# Reshaping a nanobody against a cyclic nucleotide-binding domain

The starting design is a 113-residue nanobody that sits side-on against a cyclic nucleotide-binding domain-containing protein from Paramagnetospirillum. All structures and binding outcomes here come from computation, and none has been measured.

Target sequence: MSTVNPEAMEAMLDRLVFQAGDIIFEEGDPSETAFIIRSGAVDIVKRNPGGDVVLVRLTAPKAFGELSLIDNSPRSAAAIAAEKTELMVITAEKFKAKISGLDPFMHNWVLFLKHRILDLSSRVEE

Starting nanobody: QVQLQESGGGLVQAGGSLRLSCAASGNTISSYSIGWYRQAPGKEREFVAAISPRGRTYYADSVKGRFTISRDNAKNTVYLQMNSLKPEDTAVYYCASINLGYWGQGTQVTVSS

Predicted starting complex, target first:
């Protein structure tokens, strides 16, 4: 499965480097951004009183924090660089601008797919 | 809409100190983590330090013990105190809310040997 075309995204996104152990964001942070991993690895971590739990380790070319692009939810977990990691930053504003710039046919297909995913998700978790 | 403006950069000799300021306008930043990132010539922008809304601080290993990040929410401003500066600290320093995707214009810090 192709997740994201990094080359097309690199032309329009800011890049950041984090070293091993650096905090990218904390659980509960308000957010309007997501990230694509260009290289390296990111741990998604749940902070608990008894100790942190690594929920998943993500590597390139995976994305994380993407729920904020859809529903502006606060960060559901912390993100910590597991090694030297290069990220590309996606803002909700830039994402919406790129969606709006699609030709009308493709724009409608993106909206259709988004609504289908949201509809299917609401049916499952009831 | 938040606008971030850095100030306090300049030329300093190795071992010296500088204090950078990041003033926000257009909206309060008291509810957001604010960080400092730096970009040396030919390199990507890298994390330096961040401060959470509740004042918890985070530092890259390369600056721990030398740099101190702080915030003054009444002034809507975040500071980076940089002590014991090294030539390797030479870069353009940006403040940002990475969670919101707002960046300042950058301020140059040059550390001469």
């Amino acid at each position: 499965m192709s997740t994201v075309n990094p080359e097309a995204m690199e032309a329009m996104l800011d890049r950041l480097v984090f070293q091993a152990g650096d905090i990218i964001f904390e659980e509960g942070d308000p957010s309007e951004t997501a990230f694509i991993i260009r290289s390296g690895a990111v741990d998604i971590v749940k902070r608990n009183p008894g100790g942190d739990v690594v929920l998943v380790r993500l590597t390139a070319p995976k994305a994380f924090g993407e729920l904020s692009l859809i529903d502006n939810s606060p960060r559901s977990a912390a993100a910590i660089a597991a090694e030297k990691t290069e990220l590309m930053v996606i803002t909700a504003e830039k994402f919406k601008a790129k969606i709006s710039g699609l030709d009308p046919f493709m724009h409608n297909w993106v909206l259709f797919l988004k609504h289908r995913i949201l509809d299917l998700s609401s049916r499952v978790e009831e | 809409q938040v606008q971030l403006q850095e100030s306090g950069g300049g030329l300093v000799q190795a071992g010296g100190s500088l204090r950078l300021s990041c003033a926000a306008s257009g909206n309060t930043i008291s509810s957001y983590s604010i960080g400092w990132y730096r970009q040396a010539p030919g390199k990507e922008r890298e994390f330096v330090a961040a401060i959470s809304p509740r004042g918890r601080t985070y530092y890259a290993d390369s600056v721990k013990g030398r740099f101190t990040i702080s915030r003054d929410n009444a002034k809507n401003t975040v500071y980076l105190q940089m002590n014991s500066l090294k030539p390797e600290d030479t870069a353009v320093y940006y403040c940002a809310s990475i969670n919101l995707g707002y960046w300042g214009q950058g301020t140059q810090v040059t550390v001469s040997s």

Numbering is sequential along each chain, with no antibody scheme applied. The nanobody's framework lies along a target strand: Arg45 and Phe47 form backbone hydrogen bonds with target Val17, and Glu44 makes a salt bridge with target Arg15. Of its binding loops, CDR1 rests on target Pro30, CDR2 meets target Ile23 and Glu26, and CDR3 runs beside target Asp29 to Thr33.

Every swap is in the nanobody. Each mutant is built on and compared with the baseline, the best design so far.

## 1. Tyr32→Trp + Tyr58→Asp + Asn99→Leu

Tyr32 rests on target Pro30, and Tyr58 lies against target Ile23 and Glu26. Asn99 hydrogen-bonds to target Asp29, Glu32, Thr33 and Arg75. The mutant is a far poorer predicted binder, with no reliable placement. Leucine's side chain cannot hydrogen-bond, and Asp58 may repel target Glu26.

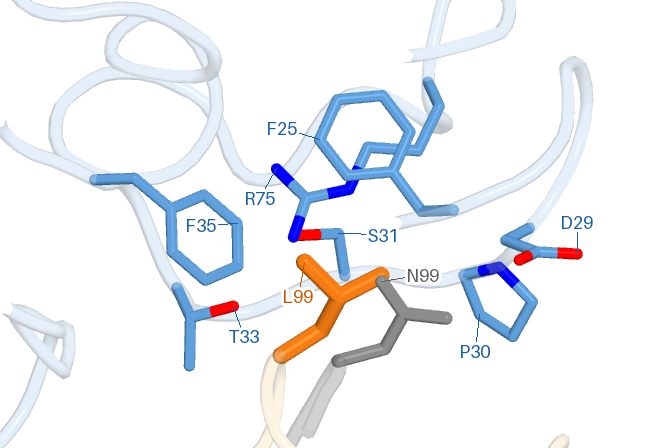
Asn99→Leu overlaid on the baseline pose near target Asp29 and Arg75, with the old side chain gray, the new one orange and target residues blue. Only one of the repeated predictions is pictured each time, with dashes for its possible hydrogen bonds; some don't hold up in repeat predictions, and the text doesn't count them.

## 2. Tyr59→His + Ile98→Trp + Asn99→Glu

Tyr59 grazes target Asp22, Ile98 nestles against target Leu16 and Phe35, and Asn99 holds the target loop. The result is a much poorer predicted binder that finds no convincing pose. Tryptophan may overfill the hydrophobic patch, while glutamate brings negative charge toward target Asp29.

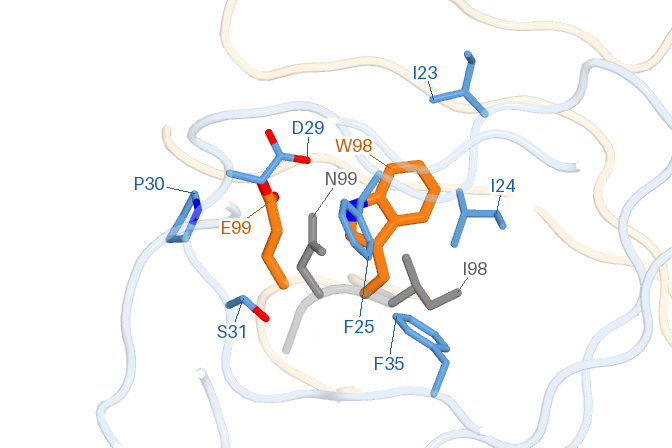
Asn99→Glu and Ile98→Trp overlaid on the baseline pose near target Phe25, Asp29 and Phe35.

## 3. Tyr59→Ser + Leu100→Gly + Gly101→Ala

Leu100 leans on target Glu32. Tyr59 only brushes target Asp22, as Gly101 does target Thr33 and Thr91. This is a far poorer predicted binder, of uncertain position. The lost contacts seem too light to explain that; moving a glycine may disturb CDR3's shape.

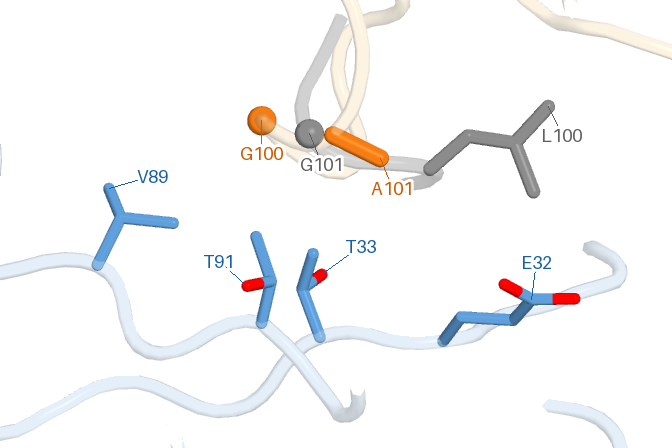
Leu100→Gly and Gly101→Ala overlaid on the baseline pose near target Glu32, Thr33 and Thr91.

## 4. Tyr58→Leu + Asn99→Leu + Leu100→Ile

Tyr58 hydrogen-bonds to target Glu26, Asn99 to target Asp29 and Arg75, and Leu100 touches target Glu32. These swaps yield a much poorer predicted binder with no dependable pose, plausibly because both new leucines give up side-chain hydrogen bonds.

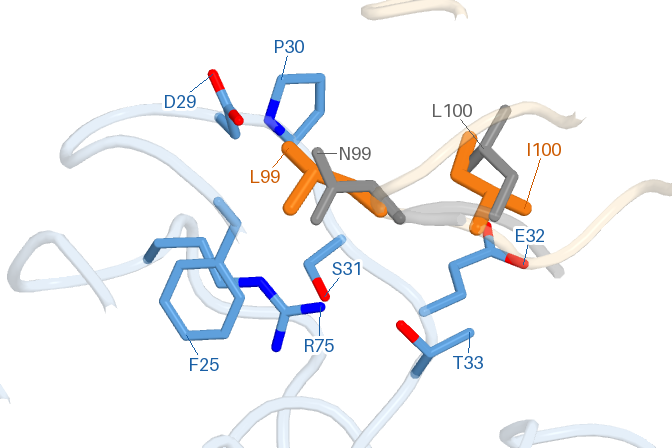
Asn99→Leu and Leu100→Ile overlaid on the baseline pose near target Asp29, Glu32 and Arg75.

## 5. Ser31→Gly + Ile98→Val + Asn99→Ser

Ser31 skims target Pro30, Ile98 covers target Leu16 and Phe35, and Asn99 bonds into the target loop. The mutant is a better predicted binder and becomes the baseline.

Gly31 and Val98 keep their predecessors' contacts. Ser99 preserves the bonds to target Glu32, Thr33 and Arg75 but trades target Asp29 for the backbone of target Pro30. Elsewhere, Tyr58 gains a hydrogen bond to target Arg47 and Leu100 reaches target Pro30, while Tyr37 loses target Leu16 and Trp103 its bond to target Asp14. Compact serine may fit the loop more closely, though no swap is tested alone.

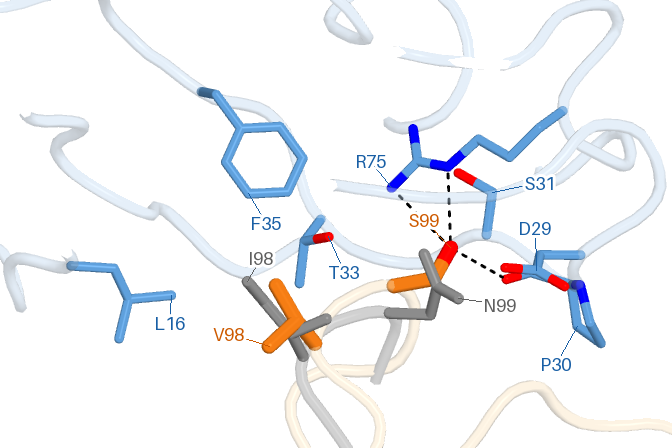
Asn99→Ser and Ile98→Val with target Leu16, Pro30, Phe35 and Arg75.

## 6. Gly31→Met + Arg56→Leu + Tyr59→His + Leu100→Ile

Gly31 and Tyr59 lightly touch target Pro30 and Asp22, respectively. Arg56 sits near the like-charged target Arg47, and Leu100 lies on target Pro30 and Glu32. Together the swaps make a poorer predicted binder. Met31 still grazes target Pro30, Leu56 and His59 make no lasting contact, and Ile100 adds target Ser31. With a repulsion gone and packing gained, the contacts do not explain the decline.

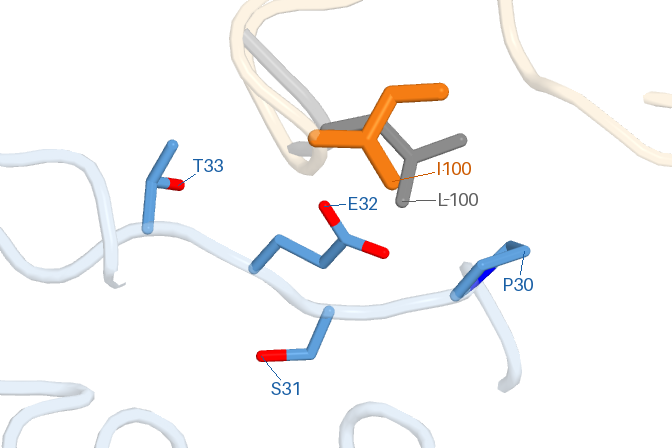
Leu100→Ile beside target Pro30, Ser31 and Glu32.

## 7. Tyr32→Pro + Ser33→Phe + Tyr58→Pro + Ser99→Asp

Tyr32 covers target Pro30, and the rest supply hydrogen bonds: Ser33 to target Asp29, Tyr58 to target Glu26 and Arg47, Ser99 to the target loop and Arg75. A far poorer predicted binder results, with no trustworthy pose. The prolines remove aromatic contacts and may distort the backbone, and Phe33 cannot replace serine's hydroxyl.

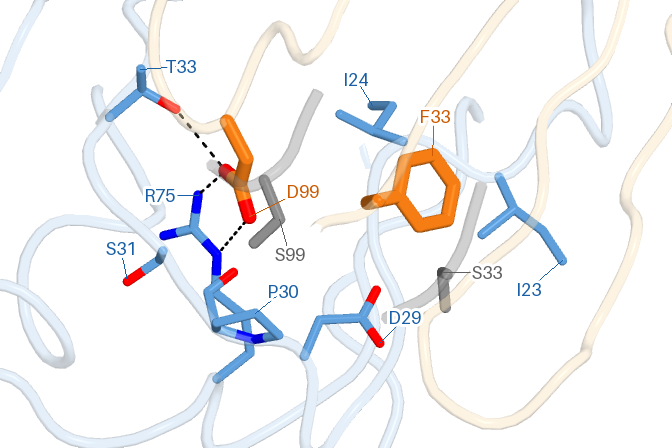
Ser99→Asp and Ser33→Phe near target Asp29, Pro30 and Arg75.

## 8. Tyr58→Ser + Tyr59→Phe + Leu100→Phe

Tyr58 spans target Ile23, Glu26 and Arg47, Tyr59 skims target Asp22, and Leu100 meets target Pro30 and Glu32. This combination is a much poorer predicted binder and cannot be placed reliably. Ser58 retains a hydroxyl but probably lacks tyrosine's reach.

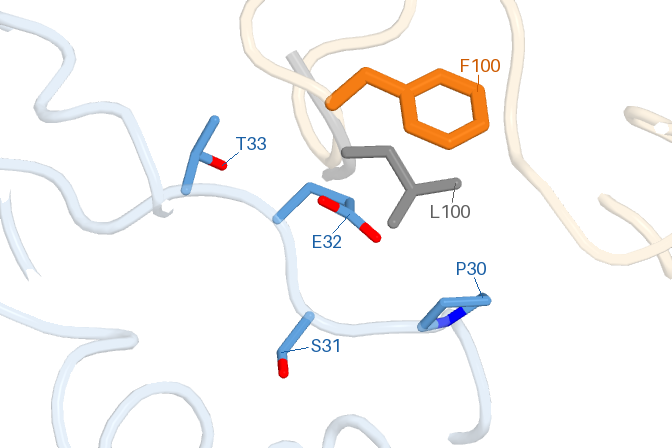
Leu100→Phe beside target Pro30, Ser31 and Glu32.

## 9. Pro53→Asp + Arg56→Gln + Leu100→Tyr

Pro53 brushes target Asp29, Arg56 neighbors target Arg47, and Leu100 rests on target Pro30 and Glu32. The mutant is a poorer predicted binder. Tyr100 adds target Ser31, but Asp53 and Gln56 hold no contact, and Tyr58 loses its bond to target Arg47. That loss, or an acid placed near target Asp29, may be the cost.

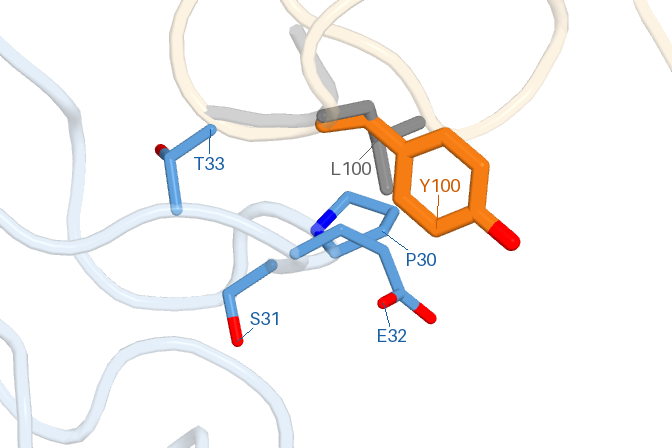
Leu100→Tyr beside target Pro30, Ser31 and Glu32.

## 10. Tyr58→Val + Tyr59→Pro + Gly101→Glu

Tyr58 engages target Ile23, Glu26 and Arg47; Tyr59 just reaches target Asp22, and Gly101 target Thr33. What emerges is a far poorer predicted binder with no settled pose. Valine forfeits tyrosine's hydrogen bonds, and the other swaps may strain the backbone.

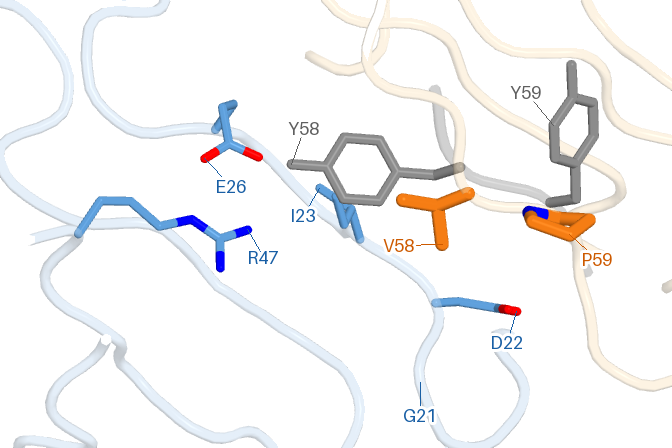
Tyr58→Val and Tyr59→Pro near target Asp22, Ile23, Glu26 and Arg47.

## 11. Gly31→Asn + Ser99→Asn + Leu100→Gly

Gly31 skims target Pro30, Ser99 bonds to the loop around it, and Leu100 leans on target Pro30 and Glu32. The mutant is a much poorer predicted binder, its position unresolved. Asn99 is compatible with the starting pose, so suspicion falls more on Asn31 or on Gly100, which may loosen CDR3.

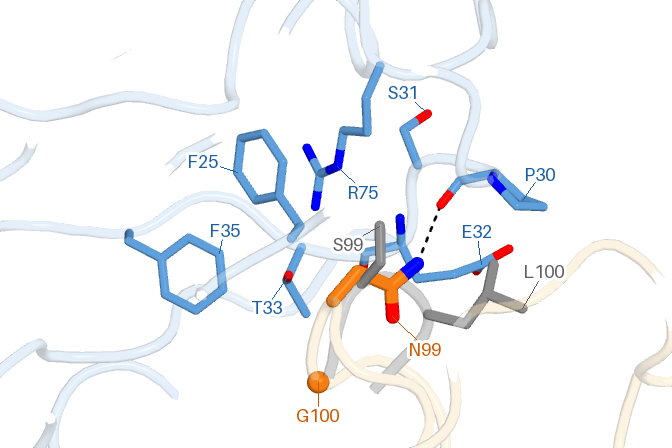
Ser99→Asn and Leu100→Gly near target Pro30, Glu32 and Arg75.

## 12. Ser33→Tyr + Tyr58→Gln + Leu100→Tyr

Ser33 bonds to target Asp29, Tyr58 to target Glu26 and Arg47, and Leu100 touches target Pro30 and Glu32. These changes give a far poorer predicted binder without a credible pose. Mutant 9 keeps its pose with Tyr100, so crowding at 33 or the missing ring at 58 is the likelier cause.

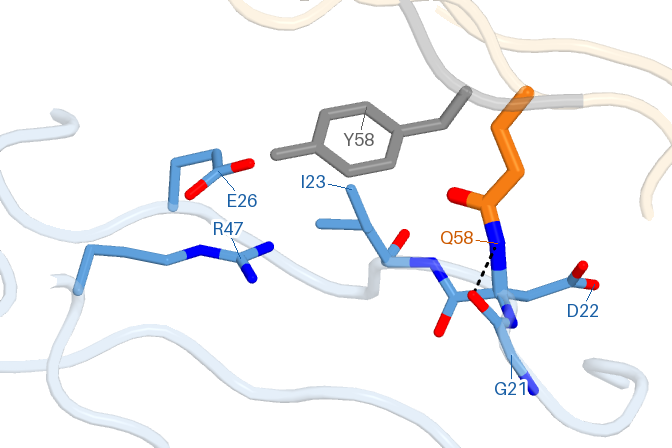
Tyr58→Gln near target Ile23, Glu26 and Arg47.

## 13. Tyr32→Ser + Leu100→Val + Gly101→Asn

Tyr32 and Leu100 both lie on target Pro30, while Gly101 grazes target Thr33. The outcome is a much poorer predicted binder that does not dock convincingly. Ser32 likely leaves target Pro30 less covered, and position 101 may lack room for a side chain.

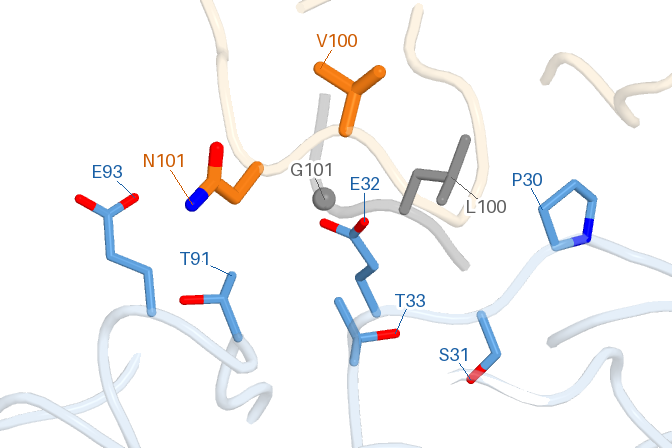
Leu100→Val and Gly101→Asn overlaid on the baseline pose near target Glu32, Thr33 and Thr91.

## 14. Thr28→Ser + Arg54→Ser + Leu100→Ala

Thr28 and Arg54 have no persistent target contact; Leu100 sits against target Pro30 and Glu32. A better predicted binder results, and it is the new baseline.

Neither new serine engages the target. Ala100 only brushes target Pro30, Glu32 and Thr33, while Ser99 now nestles against target Asp29. Alanine may let CDR3 settle closer without glycine's floppiness, although the serines could contribute indirectly.

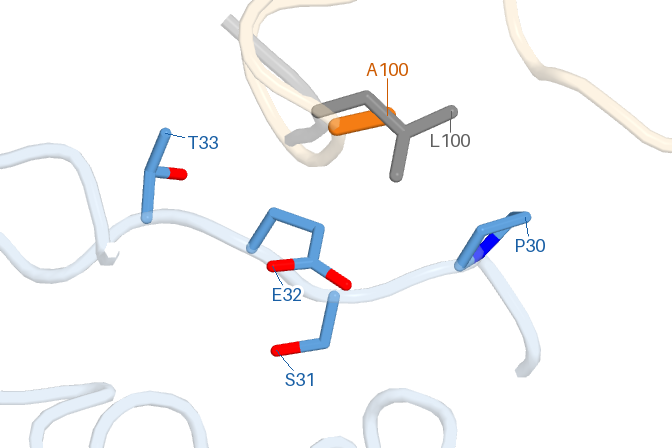
Leu100→Ala beside target Pro30, Glu32 and Thr33.

## 15. Gly31→Asn + Ser33→Tyr + Arg56→Phe + Ser99→Tyr

Gly31 skims target Pro30, Arg56 lies near target Arg47, and Ser33 and Ser99 both meet target Asp29. This mutant is a far poorer predicted binder, with no reliable orientation. Tyrosines probably cannot fit where the serines approach the target loop.

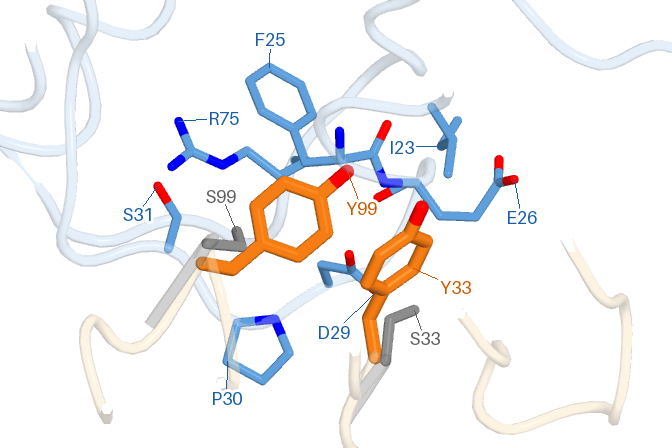
Ser99→Tyr and Ser33→Tyr overlaid on the baseline pose near target Glu26, Asp29 and Arg75.

## 16. Ser33→Arg + Arg56→Leu + Ser99→Gly

Ser33 hydrogen-bonds to target Asp29, Arg56 faces target Arg47, and Ser99 bonds to target Arg75 and the loop backbone. The swaps produce a much poorer predicted binder and no clear pose. Arg33 complements target Asp29 in charge but may be too long, and Gly99 has no hydroxyl to offer.

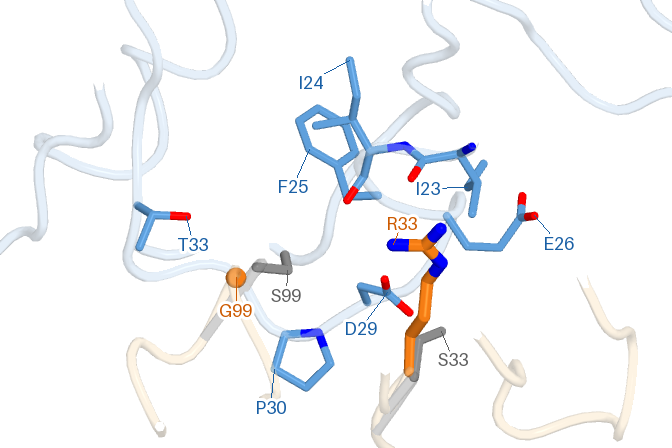
Ser99→Gly and Ser33→Arg overlaid on the baseline pose near target Glu26, Asp29 and Pro30.

## 17. Gly31→Ser + Ser33→Thr + Pro53→Ser + Val98→Leu

Gly31 grazes target Pro30, Ser33 bonds to target Asp29, and Pro53 brushes that same aspartate. Val98 lies on target Leu16 and Phe35. The mutant is a better predicted binder and takes over as the baseline.

Leu98 keeps valine's contacts and extends to target Phe18 and Val89. Thr33 preserves the bond to target Asp29, Ser31 skims target Asp29 and Pro30, and Ser53 has no regular partner. Fuller hydrophobic packing is the likeliest gain, though Leu98 is not isolated.

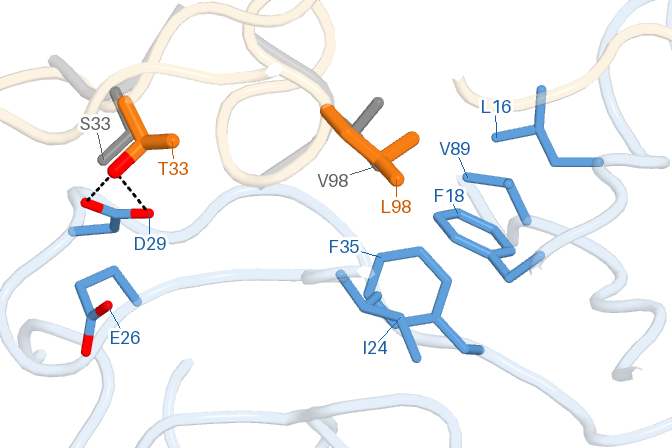
Val98→Leu and Ser33→Thr with target Leu16, Phe18, Asp29, Phe35 and Val89.

## 18. Ser31→Glu + Ser99→His + Gly101→Thr

Ser31 lightly touches target Asp29 and Pro30, Ser99 bonds into that loop, and Gly101 skims target Thr33. This is a far poorer predicted binder, lacking a dependable placement. Glu31 may repel target Asp29, and the larger residues may crowd CDR3.

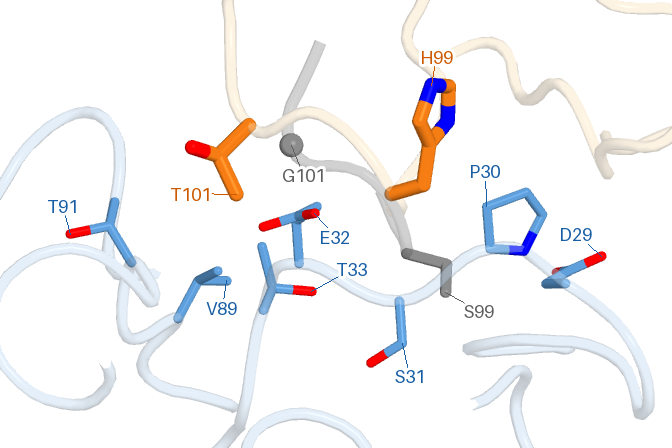
Ser99→His and Gly101→Thr overlaid on the baseline pose near target Asp29, Thr33 and Thr91.

## 19. Tyr58→Leu + Ser99→Lys + Gly101→Lys

Tyr58 bonds to target Glu26 and Arg47, Ser99 to target Arg75 and the loop, and Gly101 brushes target Thr33. A much poorer predicted binder results, with its pose undetermined. Leu58 loses the hydroxyl, and Lys99 likely brings bulk and positive charge too near target Arg75.

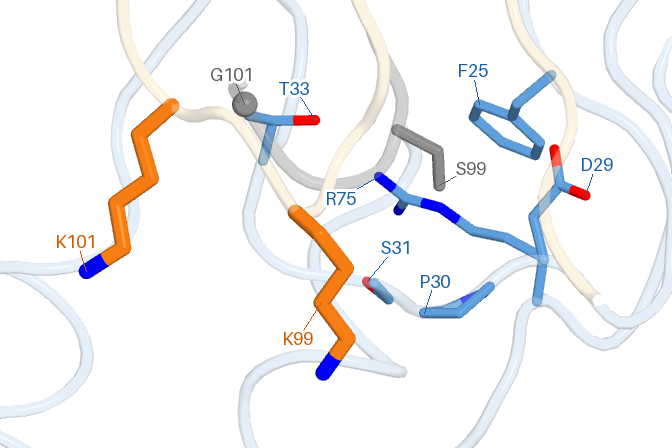
Ser99→Lys and Gly101→Lys overlaid on the baseline pose near target Asp29, Thr33 and Arg75.

## The best design

Mutant 17 is the best overall: a far better predicted binder than the start, with a confidently modelled interface. It carries Thr28→Ser + Ser33→Thr + Pro53→Ser + Arg54→Ser + Ile98→Leu + Asn99→Ser + Leu100→Ala, and position 31 is back to serine.

Final nanobody: QVQLQESGGGLVQAGGSLRLSCAASGNSISSYTIGWYRQAPGKEREFVAAISSSGRTYYADSVKGRFTISRDNAKNTVYLQMNSLKPEDTAVYYCASLSAGYWGQGTQVTVSS

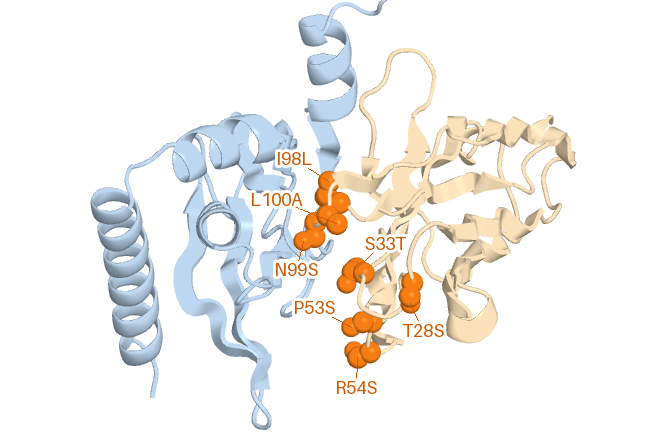
The whole final complex, target pale blue and nanobody pale orange, with side chains that differ from the start as orange spheres.

## What this target wants

The predictions favor a nanobody whose framework residues 44 to 47, never varied here, lie along target Arg15 to Val17. Position 98 suits a medium aliphatic side chain, with leucine reaching across target Leu16, Phe18, Phe35 and Val89. Small hydroxyl residues suit the polar target loop: serine at 99 for its backbone and target Arg75, and threonine or serine at 33 for target Asp29. Alanine suffices at 100.

The predictions also favor keeping Tyr32 on target Pro30, Tyr58 among target Ile23, Glu26 and Arg47, and glycine at 101. Every mutant replacing one of these loses a reliable pose, as does every one with a bulky or charged residue at 33 or 99, tryptophan at 98, or glycine at 99 or 100. Because swaps always come in groups, these are patterns to avoid, and no single swap is proven responsible.